Substitutions in a nanobody against a UspA domain-containing protein

The target is a UspA domain-containing protein from Bacillota: MTKILVPVDGSPNSDKAIHYALTLARCKDDLLIFLNVQPNYNTPNIKRFATQEQIKVMQEETSKEVLDHSLEIAKDSIAPIRTLLRTGDPGREICKEAQESAVDSIVMGYRGLGAVKRAILGSVATHVLHETSCPVTIVP

The starting nanobody, numbered sequentially along its chain, is: EVQLVESGGGVVQPGGSLRLSCVASRIDIEFYTIAWYRQTPGNQRDWLATITSDGRTKYADSVKGRFTVSRDNAKNTVYLQMNSLRPEDTALYYCRDTTWDYWGQGTLVTVSS

The predicted pose of the binder on its target:
Amino acid sequence: MTKILVPVDGSPNSDKAIHYALTLARCKDDLLIFLNVQPNYNTPNIKRFATQEQIKVMQEETSKEVLDHSLEIAKDSIAPIRTLLRTGDPGREICKEAQESAVDSIVMGYRGLGAVKRAILGSVATHVLHETSCPVTIVP
Amino acid sequence: EVQLVESGGGVVQPGGSLRLSCVASRIDIEFYTIAWYRQTPGNQRDWLATITSDGRTKYADSVKGRFTVSRDNAKNTVYLQMNSLRPEDTALYYCRDTTWDYWGQGTLVTVSS
Repeated sequence: MTKILVPVDGSPNSDKAIHYALTLARCKDDLLIFLNVQPNYNTPNIKRFATQEQIKVMQEETSKEVLDHSLEIAKDSIAPIRTLLRTGDPGREICKEAQESAVDSIVMGYRGLGAVKRAILGSVATHVLHETSCPVTIVP
Repeated sequence: EVQLVESGGGVVQPGGSLRLSCVASRIDIEFYTIAWYRQTPGNQRDWLATITSDGRTKYADSVKGRFTVSRDNAKNTVYLQMNSLRPEDTALYYCRDTTWDYWGQGTLVTVSS
């Protein structure tokens, strides 16, 4: 049984990471965990216009769009897929979930939605590589 | 639907011990990774310990050396042995199946003099 954590954000690079993870998790006994991390919207500007409950609903709705997209890409998966939402800093939350769930590896994209420089490894991927104790595959 | 039920909580004096149980239904816990968490009011759940299906264990630094997670697959149960309890260990304790992200309803532990 191989448990693979796949951080997803709806970007083309996370879509490529999903495809690669499908080639690794080929058995019904394997597990893919699609993790979406939403930011904490605890800035003064957002708090002036939204309650904590409204923020939670927005996080859940935005995450559902990303996770549904990712599930569609993986619709032919033989391995079961679990989806998960966390809030906070993406690199930190990815490493926490990998540890807490004792995953066997992380498969993630080279960059996410926020990356603008093509030559630089994304900040989330850099954080994960420095902080995690399990194998990480970066998918270009 | 998977159900996890925690038990064994209660009131204990500082320095005491408790053993919590997480009993699973509708799955063979033998094939699952189970983690323990605790939560105080107004705070996020804190991860404590994880036991994998093959018996590997991991612990948060805050409980290492005091807490031990174990499994009894014949009873479909995962245990959390908590020793040398302190007032700051007072919390609602949950078990979690990290495969399907099912959570129990929690068992209350109170450490007070």

None of these binders has been made or tested; structures and outcomes alike are computed predictions.

Should I expect T to S at position 99, in the binder's CDR3, to leave binding intact, or change it? Leave it about intact, the prediction says. The threonine rests against target L31. Serine gives that up, but hydrogen-bonds to target K3 and makes a backbone hydrogen bond with target R82, which also gains a salt bridge to binder D101. Gains and losses may cancel. The starting design remains the parent, the best design so far, from which each mutant is made.

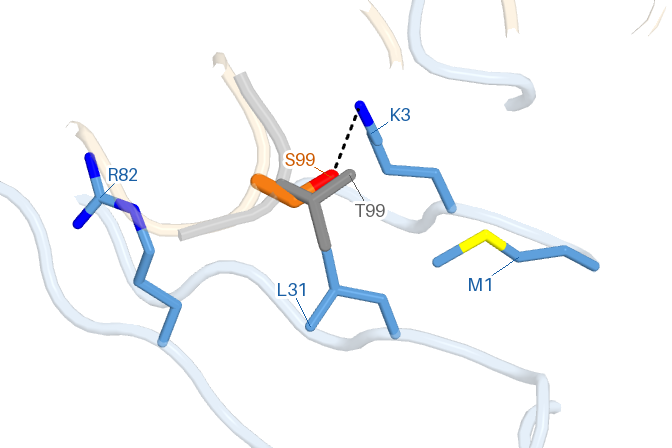
T to S at position 99, with the old side chain gray, the new one orange, and target M1, K3, L31 and R82 blue. Throughout, dashed lines are the polar contacts of just the one model drawn; the description keeps to bonds found in a majority of the models.

Can the mutant with W to L at position 100, in CDR3, out-bind the parent? No, it is predicted to roughly tie, and W100 stays. Tryptophan lies against target P80 and R82, whereas the smaller leucine only grazes R82. New contacts from binder T98 and D101 to R82 may make up the difference.

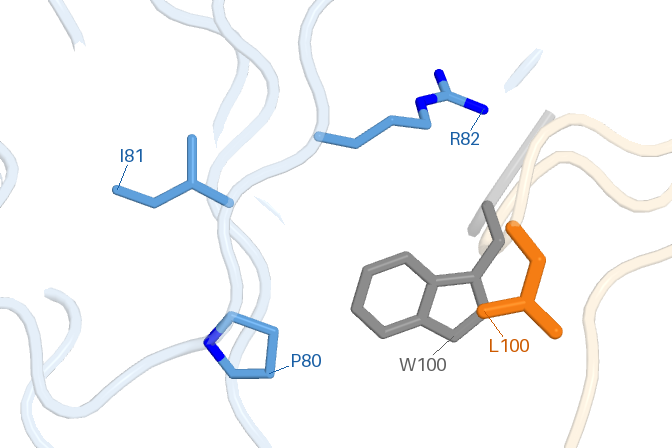
W to L at position 100, with target P80, I81 and R82.

True or false: with T to I at position 33, in CDR1, the binder no longer binds as well as the parent. True, it is predicted to bind less well. T33 just brushes target K3 and S101, and the mutant cannot be placed reliably on the target. Isoleucine may be too large for the space.

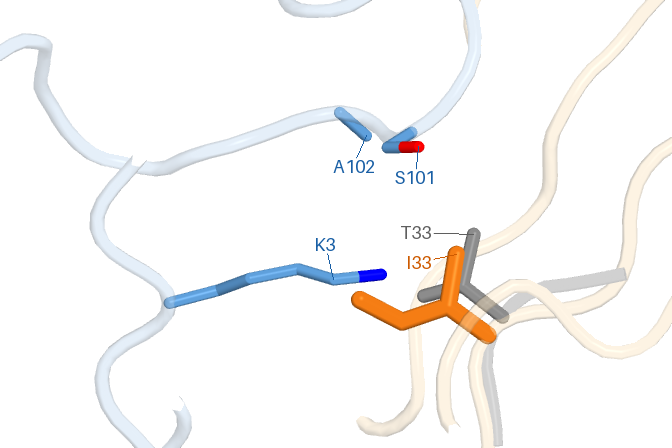
T to I at position 33, with target K3, S101 and A102.

In which direction does T to A at position 50, in CDR2, push binding? Downward, by prediction. T50 hydrogen-bonds to the backbone of target E100. Alanine has no hydroxyl to offer, which may be why this mutant finds no convincing fit.

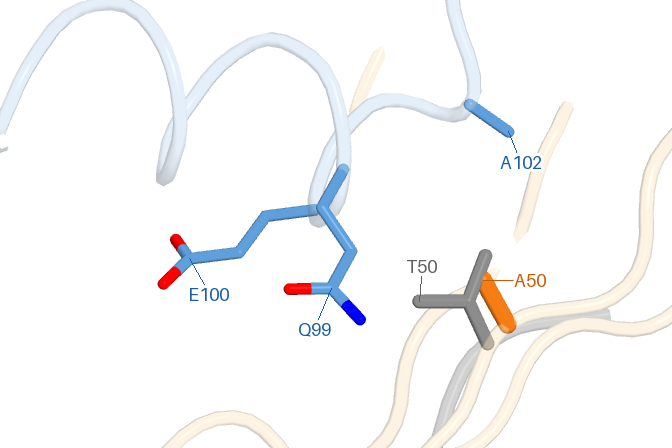
T to A at position 50, with target Q99, E100 and A102.

Should I expect R to K at position 96, in CDR3, to preserve binding, or change it? Change it, and much for the worse in the prediction. R96 forms a salt bridge with target E97, while the mutant's placement is uncertain. Lysine keeps the positive charge, so arginine's reach or its broad hydrogen-bonding tip probably matters.

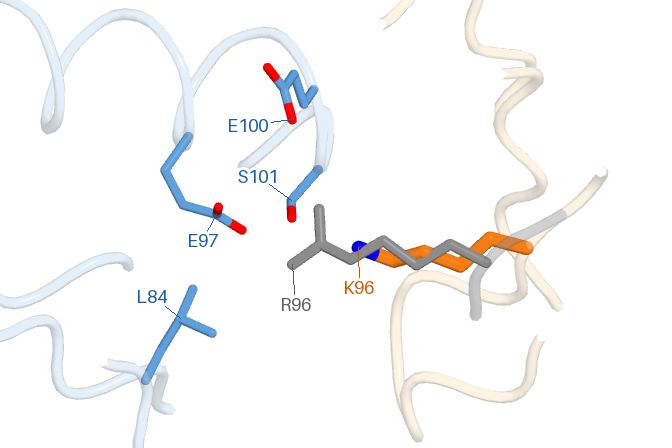
R to K at position 96, with target L84, E97, E100 and S101.

Can the mutant with T to N at position 99 out-bind the parent? Yes, by a large predicted margin, and it becomes the parent. Asparagine makes the hydrogen bonds to target K3 and R82 that serine makes, yet keeps threonine's contact with L31. Binder T98 adds a backbone hydrogen bond with R82, and binder W100 settles against L31. Having both the bonds and the packing seems to be the advantage, even though binder R96 now sits near the like charge of R82.

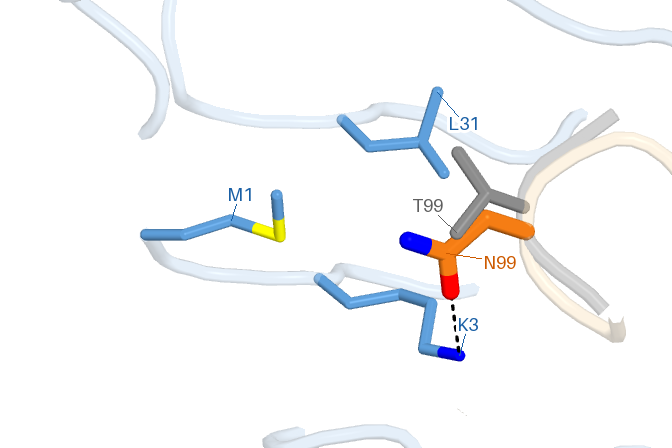
T to N at position 99, with target M1, K3 and L31.

True or false: with D to L at position 101, in CDR3, the binder falls behind the parent. True, its predicted binding is far weaker. In the parent, D101 lies against target R82; the mutant has no dependable placement. Leucine is similar in size but uncharged, plausibly a poorer neighbor for arginine.

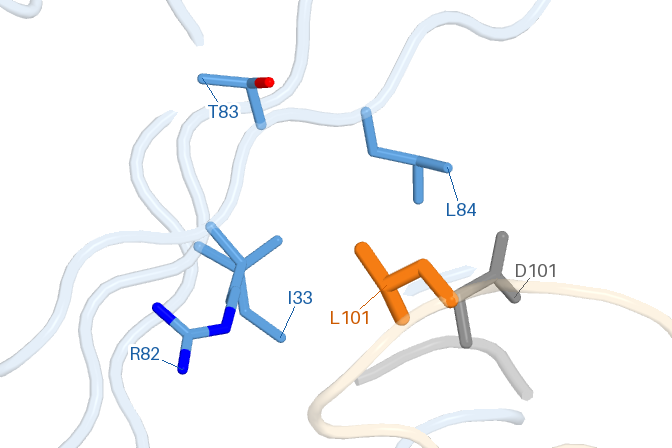
D to L at position 101, with target I33, R82, T83 and L84.

In which direction does D to I at position 101 push binding? Sharply downward, as modelled. Again a hydrophobic side chain replaces the aspartate beside target R82, and no clear binding arrangement emerges. Branching the chain differently does not help, which points toward the lost charge or polarity.

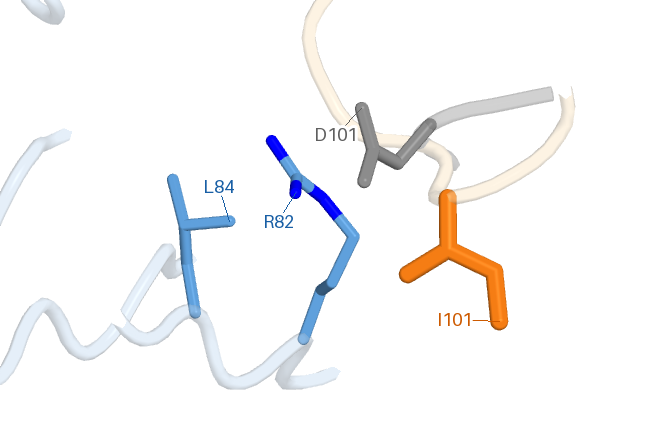
D to I at position 101, laid onto the parent's pose, with target R82 and L84.

Should I expect T to V at position 33 to leave binding intact, or change it? Leave it essentially intact, by prediction, and the parent is retained. Valine has nearly the shape of threonine and skims the same target residues, K3, S101 and A102. The hydroxyl appears dispensable.

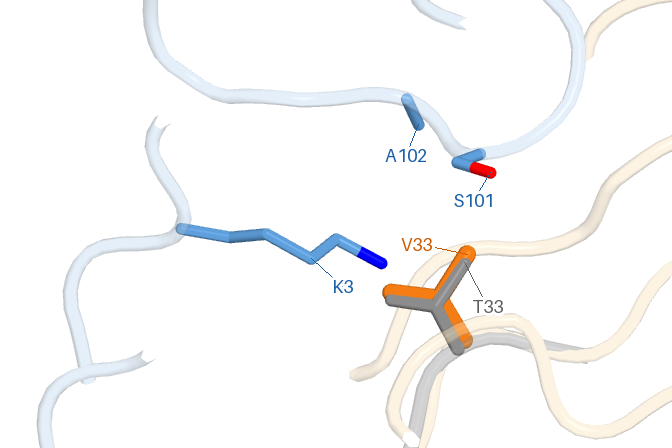
T to V at position 33, with target K3, S101 and A102.

Can the mutant with T to Q at position 33 out-bind the parent? No, it is predicted to fall far short. Threonine's light contacts give way to an uncertain fit. Glutamine is polar too, but longer, suggesting that size counts for more than polarity here.

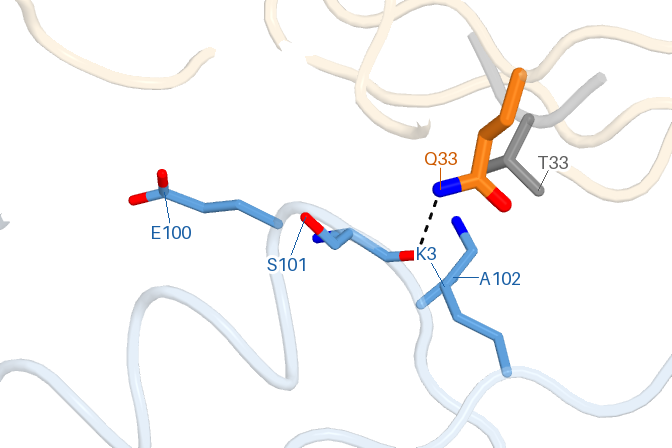
T to Q at position 33, with target K3, E100, S101 and A102.

True or false: with T to M at position 33, the binder no longer matches the parent. True, it is expected to bind much less well. The mutant yields no trustworthy complex. Methionine is flexible, but probably still too long for threonine's place beside target K3, S101 and A102.

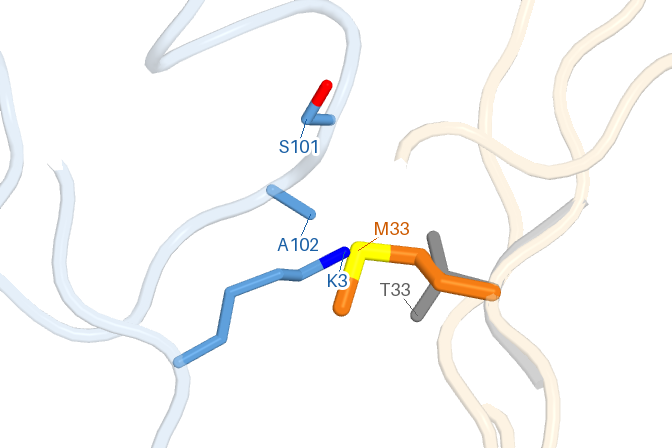
T to M at position 33, laid onto the parent's pose, with target K3, S101 and A102.

In which direction does F to Y at position 31, in CDR1, push binding? Upward, in the prediction, and Y31 joins N99 in the parent. Either ring makes only glancing contact with target M1, so the contacts do not explain why the added hydroxyl helps.

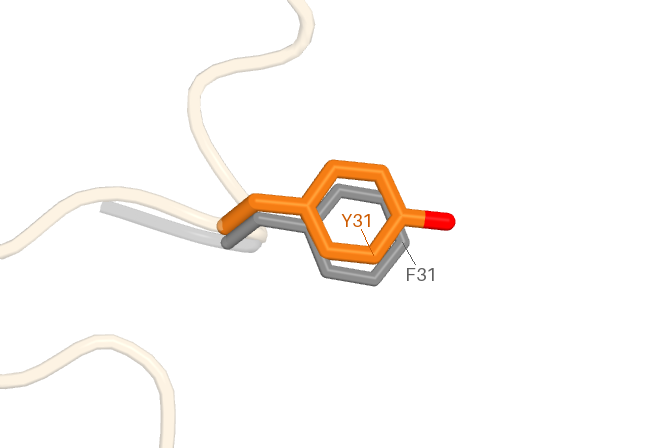
F to Y at position 31, with no target residue near enough to draw.

Should I expect T to V at position 33, now alongside Y31, to preserve binding, or change it? Preserve it: predicted binding is about the same, and T33 stays. Valine keeps the faint contacts with target K3, S101 and A102. Binder K58 loses its packing against A102, at no evident cost.

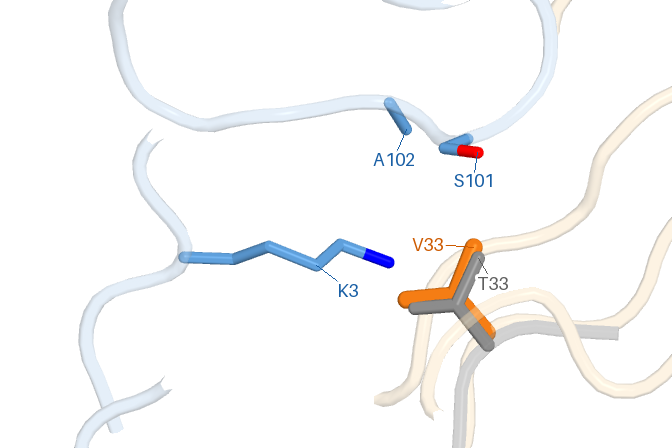
T to V at position 33, with target K3, S101 and A102.

Can the mutant with N to A at position 99 out-bind the parent? No, its computed binding falls far short. N99 engages target K3, L31 and R82, and with alanine the binder's position becomes doubtful. A methyl group cannot hydrogen-bond to K3 and offers L31 less surface, a likely double loss.

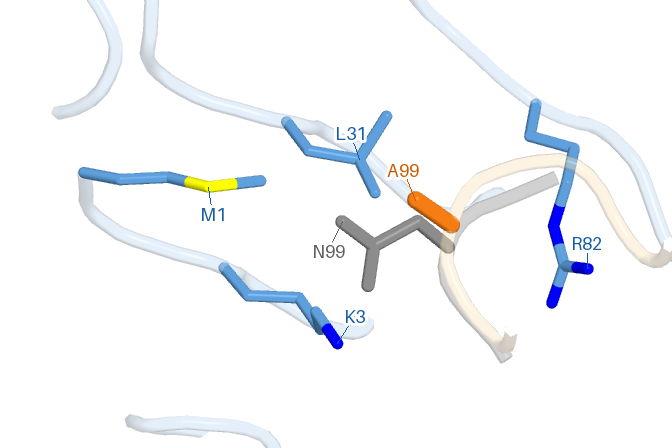
N to A at position 99, with target M1, K3, L31 and R82.

True or false: with D to Y at position 101, the binder binds less well than the parent. True, and the predicted loss is large. A bulky neutral ring replaces the small acid against target R82, leaving no reliable fit. Tyrosine's hydroxyl apparently cannot stand in for a carboxylate.

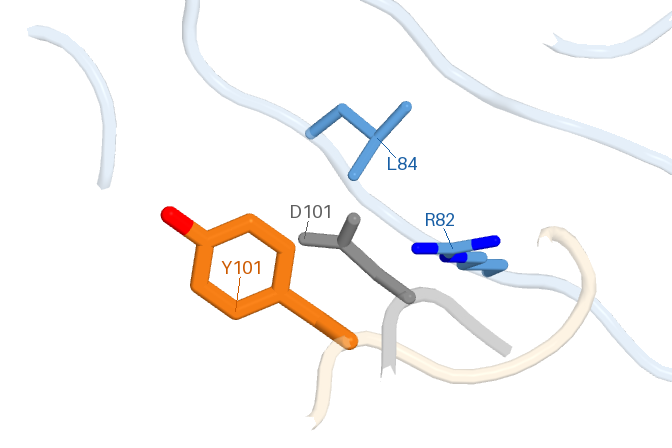
D to Y at position 101, with target R82 and L84.

In which direction does Y to D at position 32, in CDR1, push binding? Upward, as computed, and D32 is carried forward. Neither side chain touches the target steadily. Elsewhere, binder K58 and W100 lose packing against target A102 and R82, respectively. These contacts leave the gain unexplained.

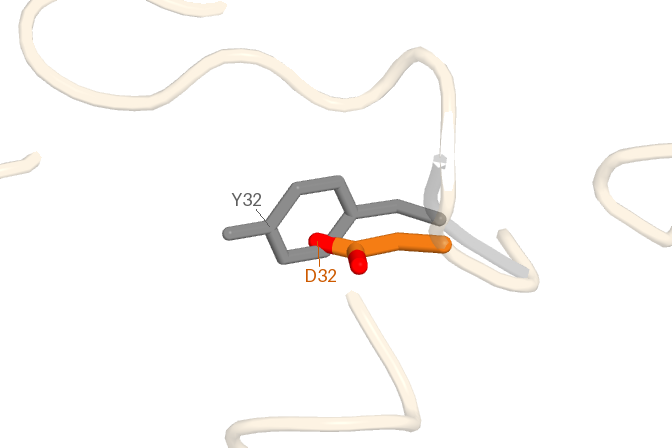
Y to D at position 32, with no target residue near enough to draw.

Should I expect K to R at position 58, in CDR2, to leave binding intact, or change it? Leave it much as it is, the prediction says, so K58 stays. Lysine scarcely reaches target Q99 and A102. Arginine presses against both and hydrogen-bonds to the side chain and backbone of Q99, showing that extra contacts need not improve predicted binding.

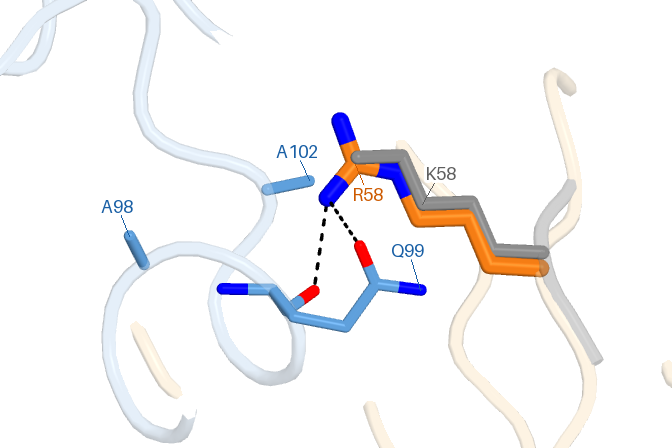
K to R at position 58, with target A98, Q99 and A102.

The best design combines F to Y at position 31, Y to D at position 32 and T to N at position 99. Its interface is modelled with confidence, and it is predicted to bind far better than the start. Its sequence is: EVQLVESGGGVVQPGGSLRLSCVASRIDIEYDTIAWYRQTPGNQRDWLATITSDGRTKYADSVKGRFTVSRDNAKNTVYLQMNSLRPEDTALYYCRDTNWDYWGQGTLVTVSS

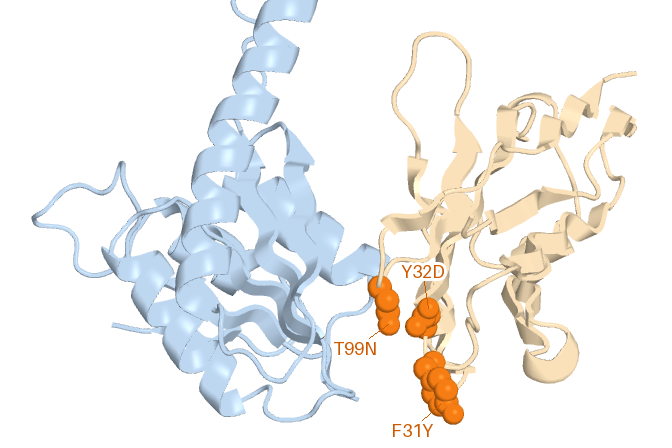
The final complex, with the target pale blue, the binder pale orange, and the side chains that differ from the start as orange spheres.

What does this target want from a binder? The predictions favor a CDR3 that combines hydrogen bonds with packing. Asparagine suits position 99, where it joins binder T98 in bonding to target K3 and R82 while resting against L31. Arginine is favored at 96, pairing with target E97, and aspartate at 101, beside target R82. Binder W100 covers target L31 and P80, although leucine does about as well in the starting design.

Outside CDR3, the predictions favor threonine at 50, bonded to the backbone of target E100. Framework Y37 and W47 also contact that helix residue, but no mutant tests them. CDR1 does best with a compact threonine or valine at 33 and, for unclear reasons, tyrosine at 31 and aspartate at 32. The predictions argue against larger side chains at 33, alanine at 50 or 99, lysine at 96, and hydrophobic or aromatic residues at 101.